User: How can a small protein grip a surface rich in arginine, lysine and glutamine, with only a few nonpolar side chains among them? The site is on the 16S rRNA methyltransferase RsmD from Bacillales, and the design is a 71-residue minibinder.

Target: MRVISGDCKGIPLRAVPGTNTRPTTDKVKESMFNIIGPYFDGGFVVDLFAGSGSLGIEALSRGMDHGYFVDRDRKAVQTIQQNLEKCRLLERATILPLDAKKAVERLAEIEEKIDLLFVDPPYKELRFYTLVEKLDELALLSERTTVVCEHDKGNTLPLTFGNFRCTRTEIYGQIALSFYHHEEN

Starting binder: MSISKEELRELVTKFFAEDDKEAARRLAEGLRDRGLSPEVYDILIDAANGEYKDNPDDTYLMYVEFQRFLQ

In silico complex, binder last:
Amino acid sequence: MRVISGDCKGIPLRAVPGTNTRPTTDKVKESMFNIIGPYFDGGFVVDLFAGSGSLGIEALSRGMDHGYFVDRDRKAVQTIQQNLEKCRLLERATILPLDAKKAVERLAEIEEKIDLLFVDPPYKELRFYTLVEKLDELALLSERTTVVCEHDKGNTLPLTFGNFRCTRTEIYGQIALSFYHHEEN
Amino acid sequence: MSISKEELRELVTKFFAEDDKEAARRLAEGLRDRGLSPEVYDILIDAANGEYKDNPDDTYLMYVEFQRFLQ
């Protein structure tokens, strides 16, 4: 696994030790960023179930200003730290070593809107994806926010979360990426 | 014995990533007189003795504390 494009292109990223979770492949990550980017002119990214930090780091490498990396697992937290250090991104990142529900509450104390949100929980239960609706209720999302949810293709997510509607779903083998944007008008 | 920032970073890595019991002991003992919180001290001592059960709620406490010493 590596950074695919941007300022950190080609830097290899460590995987979280002792996990059987399937990491997002470089192919899926490249396709995802072709849809949402491919590059950004600033903004804030939140990686709500960060794991190794691969998605948030890719977003920073491609031009996001600051990234929030959420994970409650001690080994994931250390892996995120090491990968951010390797990419020289520590000063553009905040690690929140909290479960996602507590992290959402902590993010509400920050007066900044999220521009890009990744939701890729280790267990693909609906309750984790409904955190998108909670973030919207807390006014942490804006009309410019893009939400990317990774889920099993057989586990269809709701059409909407609060004011955000699924605008696109892409299938990659057994996984799906669903993209949510603010409902206009 | 004083722990350098480089050694502190290595010990935190060993404890967080590898569950290294000796790293936990050295962190507890090396930081005790530098204002380590009693709660994190107790966690580190339990870990050093093989008595700590990994608790994600403690991850926040330890991470914030260690970052304070690494700043």

Expert: Burying polar groups costs them their water, so a binder has to offer replacement partners as well as a matching shape. Every structure and outcome here is computed by a predictive model, not measured.

User: The starting binder has no reliably modelled placement, so its contacts are unknown. Does T13S/F16M/Y52L, with two edits in helix 1 and the third in a loop, weaken predicted binding?

Expert: No, it is predicted to strengthen it, and this variant becomes the running best. Ser13 hydrogen-bonds to target Gln82. Met16 lies against target Arg74 and Gln78, with a backbone hydrogen bond to that arginine, which Leu52 only grazes. Helix 1 seems to find a seat, though no single edit can take the credit.

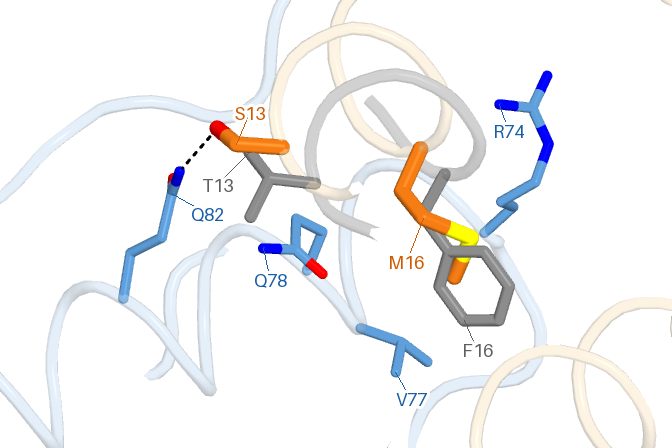
F16M and T13S with target Arg74, Val77, Gln78 and Gln82, showing old side chains in gray, new ones in orange and target residues in blue. The close-ups each come from a single predicted structure, whose polar contacts are dashed; some don't hold up in repeat predictions, and the text doesn't count them.

User: Ala17 in helix 1 rests against target Gln78. What is the expected binding outcome of A17L?

Expert: Probably much improved binding, and the edit is carried forward. Leu17 keeps that contact and also reaches target Pro17 and Lys75. The larger side chain plausibly covers nonpolar surface beyond alanine's reach. Binder Asp54 also no longer sits near the like charge of target Asp73.

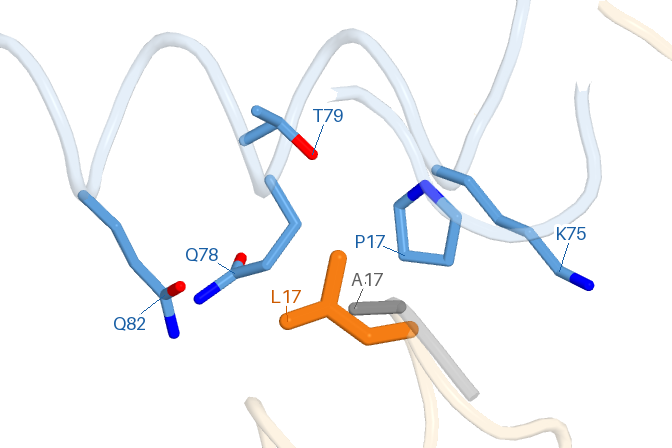
A17L with target Pro17, Lys75, Gln78, Thr79 and Gln82.

User: Val12 in helix 1 grazes target Gln78. In the binder's loops, Asp19 forms salt bridges with target Arg74 and Lys75, and Leu52 brushes that arginine. If the running best acquires V12A/D19E/L52I, which way is binding expected to move?

Expert: Sharply downward, most likely, so the edits are dropped. Ala12 has no steady contact, and Ile52 stays marginal. Glu19 touches both basic residues but bridges only to target Arg74. Binder Phe15 loses its backbone hydrogen bond to that arginine, and binder Asp54 again nears target Asp73. The longer acid may disturb the fit, but the edits are not separated here.

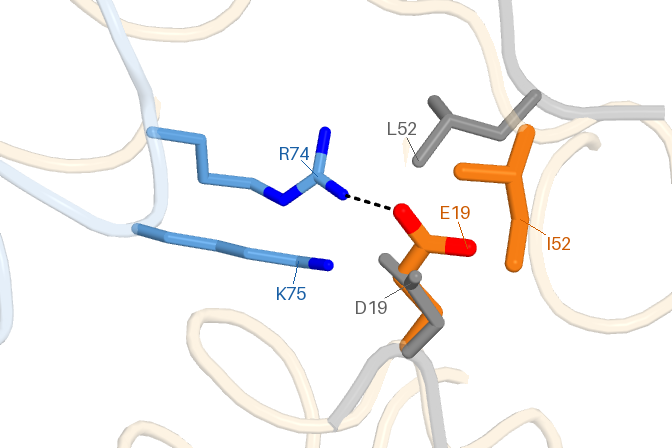
D19E and L52I beside target Arg74 and Lys75.

User: In helix 4, Asp57 pairs with target Lys102, and Tyr60 lies on target Pro97 and Leu98. Tyr63 covers target Val77, Ile95 and Pro97 and hydrogen-bonds to target Gln81. Is D57E/Y60F/Y63R tolerated without loss of predicted affinity?

Expert: No, a large loss is predicted, and the running best stands. The binder has no dependable placement, so new contacts cannot be read. Putting arginine on a nonpolar patch of a basic surface is one plausible cause.

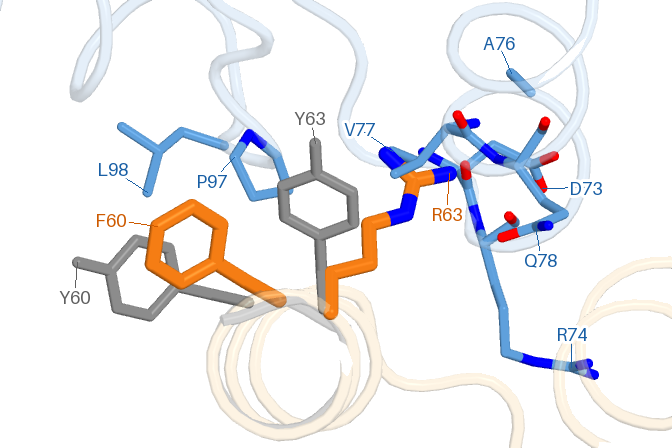
Y63R and Y60F, overlaid on the earlier design's pose, near target Arg74, Val77, Pro97 and Leu98.

User: Arg9 in helix 1 has no steady target contact, while Asp19 holds its salt bridges and Tyr63 covers the nonpolar patch. Say whether R9A/D19N/Y63Q is predicted to hurt or help binding.

Expert: It hurts badly in the prediction and is set aside. No trustworthy complex emerges. Losing the loop's negative charge, the aromatic ring or both could be responsible.

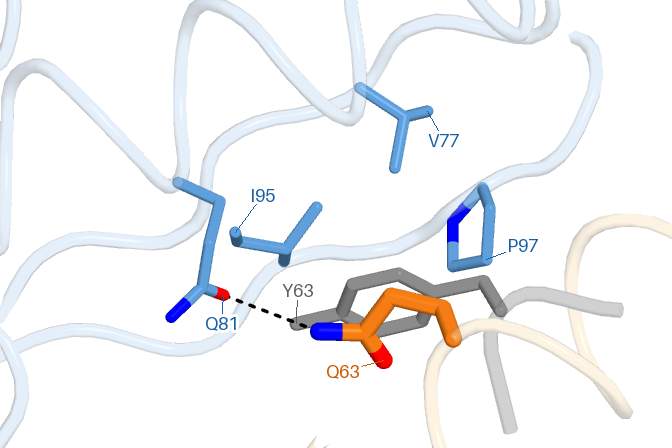
Y63Q with target Val77, Gln81, Ile95 and Pro97.

User: Ser13 hydrogen-bonds to target Gln82, Phe15 in helix 1 has its backbone bond to target Arg74, and Tyr63 sits as before. Does the S13T/F15E/Y63V variant retain less predicted affinity than the running best?

Expert: Yes, it is predicted to retain far less, and it is not kept. Its position on the target is uncertain. Valine may be too short to replace the tyrosine ring, though either helix 1 edit could also contribute.

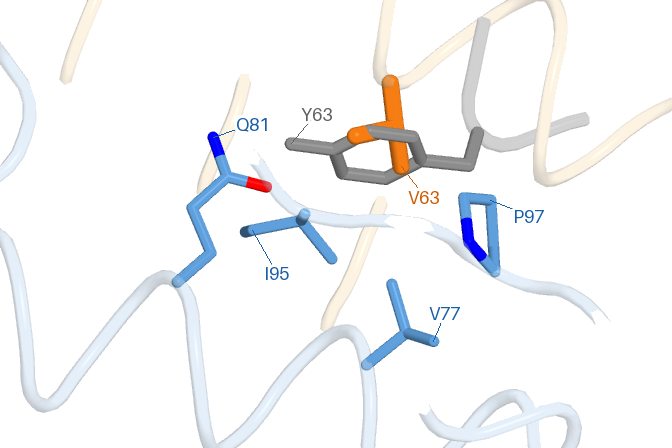
Y63V with target Val77, Gln81, Ile95 and Pro97.

User: Phe15 meets target Arg74 only through that backbone bond. Does F15E alone weaken predicted binding?

Expert: Yes, computed binding falls steeply, so Phe15 stays. The binder again lacks a reliable placement. The contacts don't explain this, since glutamate has the same backbone. Perhaps the ring supports the binder's own fold.

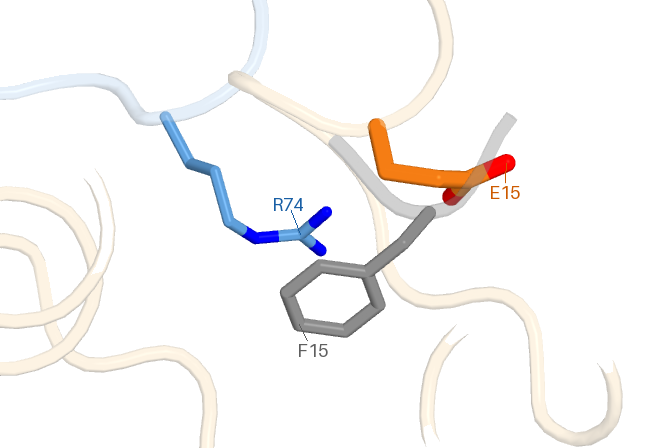
F15E, overlaid on the earlier design's pose, beside target Arg74.

User: Met16 lies against target Arg74 and Gln78, with a backbone bond to the arginine. What is the expected outcome of M16H?

Expert: Binding is expected to improve, and His16 joins the running best. It keeps those contacts and adds a hydrogen bond to target Arg74, probably because its ring offers a polar nitrogen as well as a packing surface. Elsewhere, binder Thr59 gains a hydrogen bond to the backbone of target Arg72, while binder Tyr63 loses its bond to target Gln81.

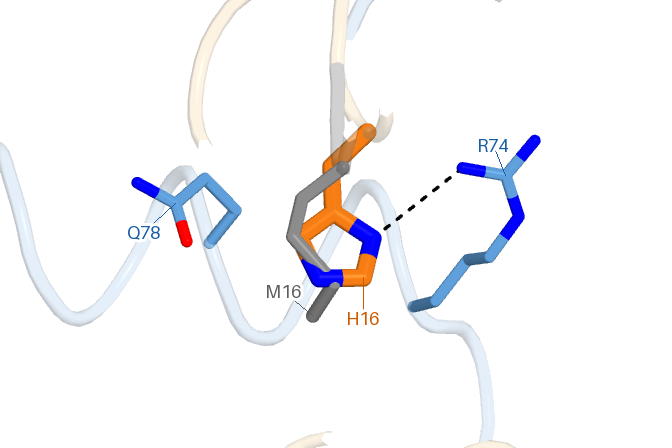
M16H with target Arg74 and Gln78.

User: Val12 skims target Gln78, and Asp57 forms a salt bridge with target Lys102. With V12R/D57T, which direction would modelled binding move?

Expert: Far downward, most likely, leaving the running best unchanged. The prediction settles on no clear arrangement. Adding a positive charge while removing a negative one may suit this basic site poorly.

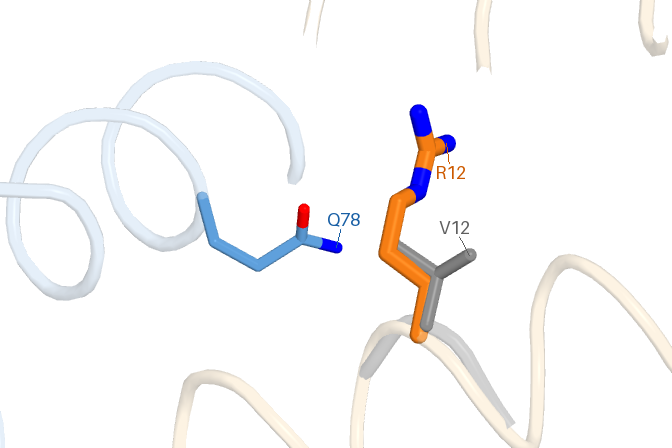
V12R, overlaid on the earlier design's pose, beside target Gln78.

User: Asp46 in helix 3 makes no lasting contact with the target. Is D46A tolerated without loss of predicted affinity?

Expert: Yes, with predicted affinity about unchanged, though the edit is not carried forward. Ala46 makes no lasting contact either, which suggests that this charge, away from the interface, matters little.

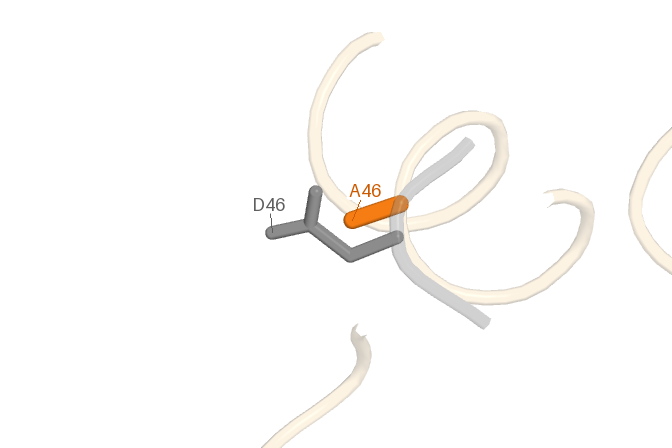
D46A, with no target residue close enough to be drawn.

User: Loop residue Leu52 brushes target Arg74, and Pro56 in helix 4 rests on target Arg72. Is L52Y/P56Y expected to hurt or help binding?

Expert: It is expected to help, and both edits are kept. The restored Tyr52 still only brushes the arginine, whereas Tyr56 spans target Arg72 and Asp73. Binder Thr59 gains a hydrogen bond to the backbone of target Arg74 and contact with target Val77. The broader ring and a better seated helix could explain the gain, but neither edit is tested alone.

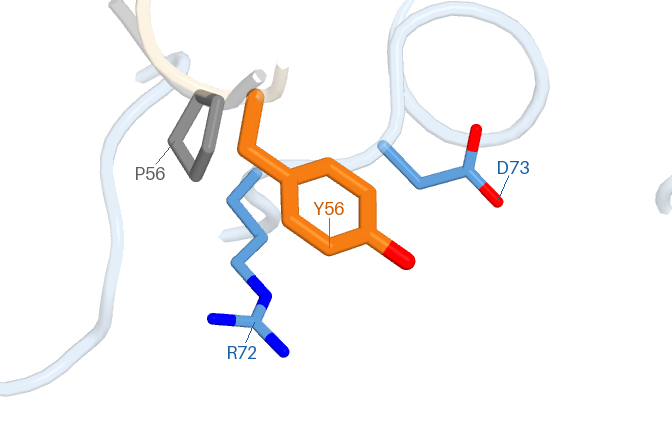
P56Y with target Arg72 and Asp73.

User: His16 touches target Arg74 and Gln78, bonding to the arginine through both backbone and side chain. Does the H16F variant retain less predicted affinity than the running best?

Expert: Yes, far less by the prediction, so His16 stays. Phe16 preserves the packing and backbone bond but cannot make the side-chain bond. Binder Thr59 also loses its newest contacts. Binder Tyr60 and Tyr63 gain hydrogen bonds to target Arg106 and Gln81, respectively, apparently without compensating. Histidine's polarity therefore seems to matter beyond its flat shape.

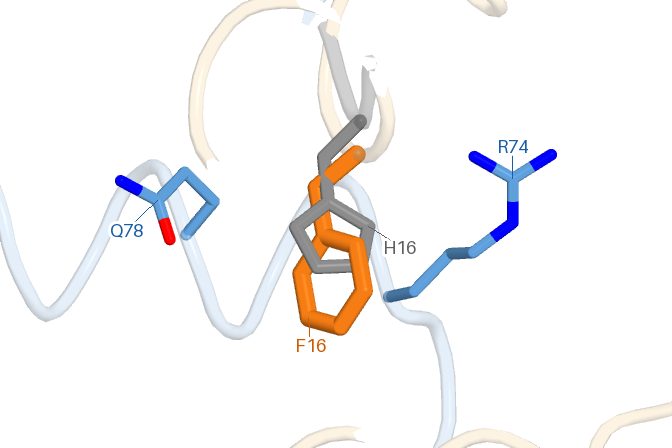
H16F with target Arg74 and Gln78.

User: Thr59 in helix 4 nestles against target Arg72, Arg74 and Val77 and hydrogen-bonds to the backbone of both arginines. Does T59D weaken predicted binding?

Expert: Yes, the predicted loss is large, and Thr59 remains. Asp59 touches target Arg74 and forms a salt bridge with it, but gives up the backbone bonds and the other packing. Binder Tyr56 also slips off target Asp73. A charge pair seems a poor trade for threonine's closely fitted hydroxyl and methyl groups.

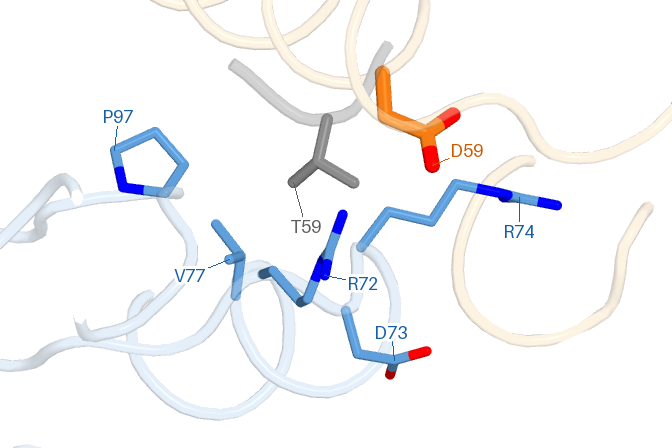
T59D with target Arg72, Asp73, Arg74, Val77 and Pro97.

User: His16 and Thr59 both engage target Arg74, while Leu17 lies against target Pro17, Lys75 and Gln78. What binding outcome is expected for H16E/L17M/T59Q?

Expert: Probably greatly diminished binding, so none of these is kept. There is no credible placement to inspect. Three fitted side chains change at once, and their shares of the loss cannot be separated.

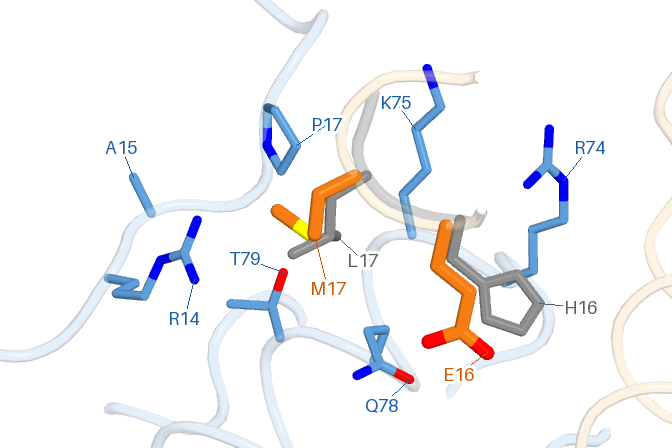
L17M and H16E, overlaid on the earlier design's pose, near target Pro17, Arg74, Lys75 and Gln78.

User: Asp19 bridges target Arg74 and Lys75, and Tyr52 lightly touches that arginine. If the running best takes on D19Y/Y52E, where does predicted binding go?

Expert: Steeply downward, most likely, and the variant is discarded. Tyr19 leans on both basic residues without pairing charges, while Glu52 gains a salt bridge to target Arg74. Binder Phe15 now rests against that arginine, but binder His16 loses its hydrogen bonds to it and binder Asp54 its salt bridge. Relocating the acid appears to unsettle the surrounding network.

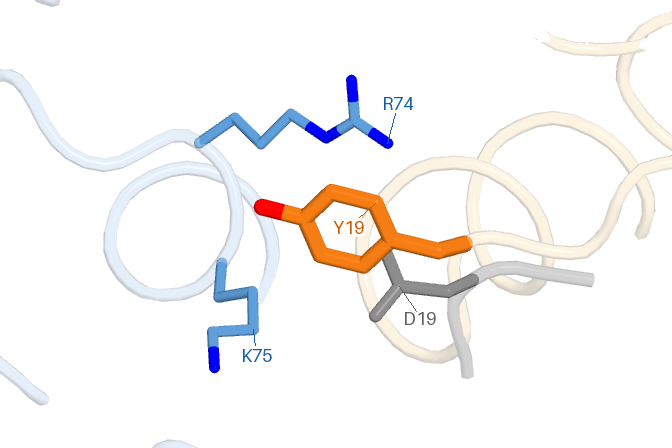
D19Y with target Arg74 and Lys75.

User: Is D19E alone, which lengthens the acid bridging target Arg74 and Lys75, tolerated without loss of predicted affinity?

Expert: No, much of the predicted affinity is lost, so Asp19 stays. The binder can no longer be placed with confidence. Since the charge is unchanged, the extra methylene probably spoils the geometry.

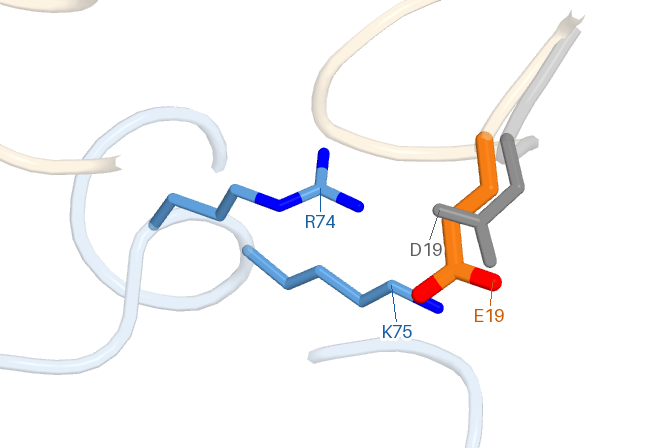
D19E, overlaid on the earlier design's pose, beside target Arg74 and Lys75.

User: Say whether D19N, which swaps that same bridging acid for a similarly sized amide, hurts or helps modelled binding.

Expert: It hurts in the prediction, though less than glutamate does, and it is not adopted. Asn19 hydrogen-bonds to target Arg74 but forms neither salt bridge. Together, these variants suggest that both length and charge count here.

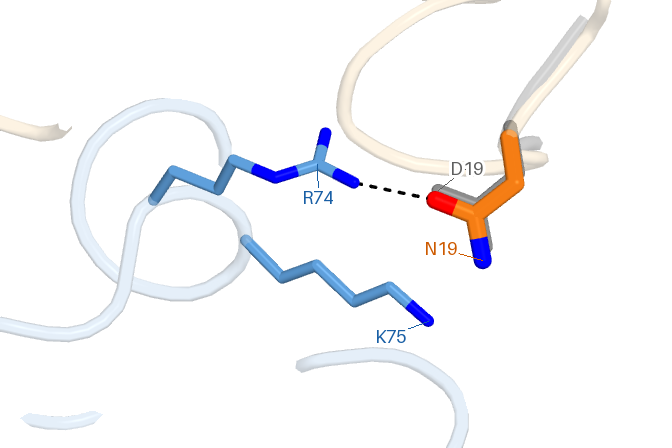
D19N with target Arg74 and Lys75.

User: Which design is best overall?

Expert: The one carrying T13S/F16H/A17L/P56Y, with position 52 back at its original tyrosine. Its predicted binding is far better than the start's, and its interface is confidently modelled.

Final binder: MSISKEELRELVSKFHLEDDKEAARRLAEGLRDRGLSPEVYDILIDAANGEYKDNYDDTYLMYVEFQRFLQ

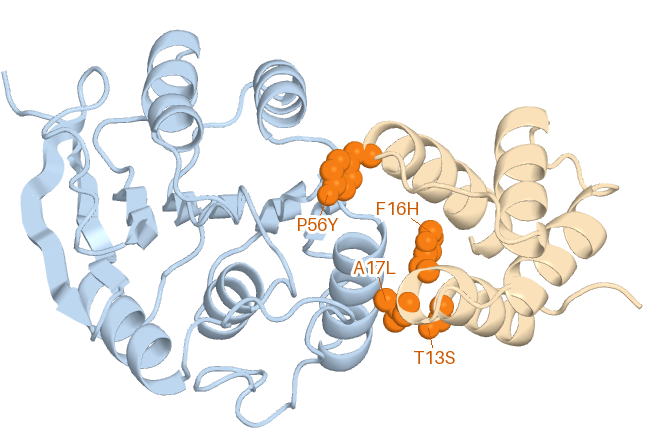
The whole final complex, with the target pale blue, the binder pale orange and side chains that differ from the start as orange spheres.

User: What does this target want from a binder?

Expert: The predictions favor a precise polar network around target Arg74. On the binder, that means a short acid at 19 that also reaches target Lys75, a hydrogen-bonding histidine at 16, and threonine at 59 to meet the target's backbone. Binder Asp54 and Ser13 add polar contacts whose individual worth is untested.

They also favor packing around that network: leucine at 17, and Phe15 kept rather than made acidic. Binder Tyr56 covers target Arg72 and Asp73, while binder Tyr60 and Tyr63 cover the target's Val77, Ile95, Pro97 and Leu98 patch, though the evidence for these tyrosines comes from combined edits.

The predictions disfavor lengthening or neutralizing Asp19, putting a nonpolar ring at 16, and the combinations that replace Tyr63. Basic as this site is, they do not reward a new salt bridge that comes at the cost of fitted hydrogen bonds and packing.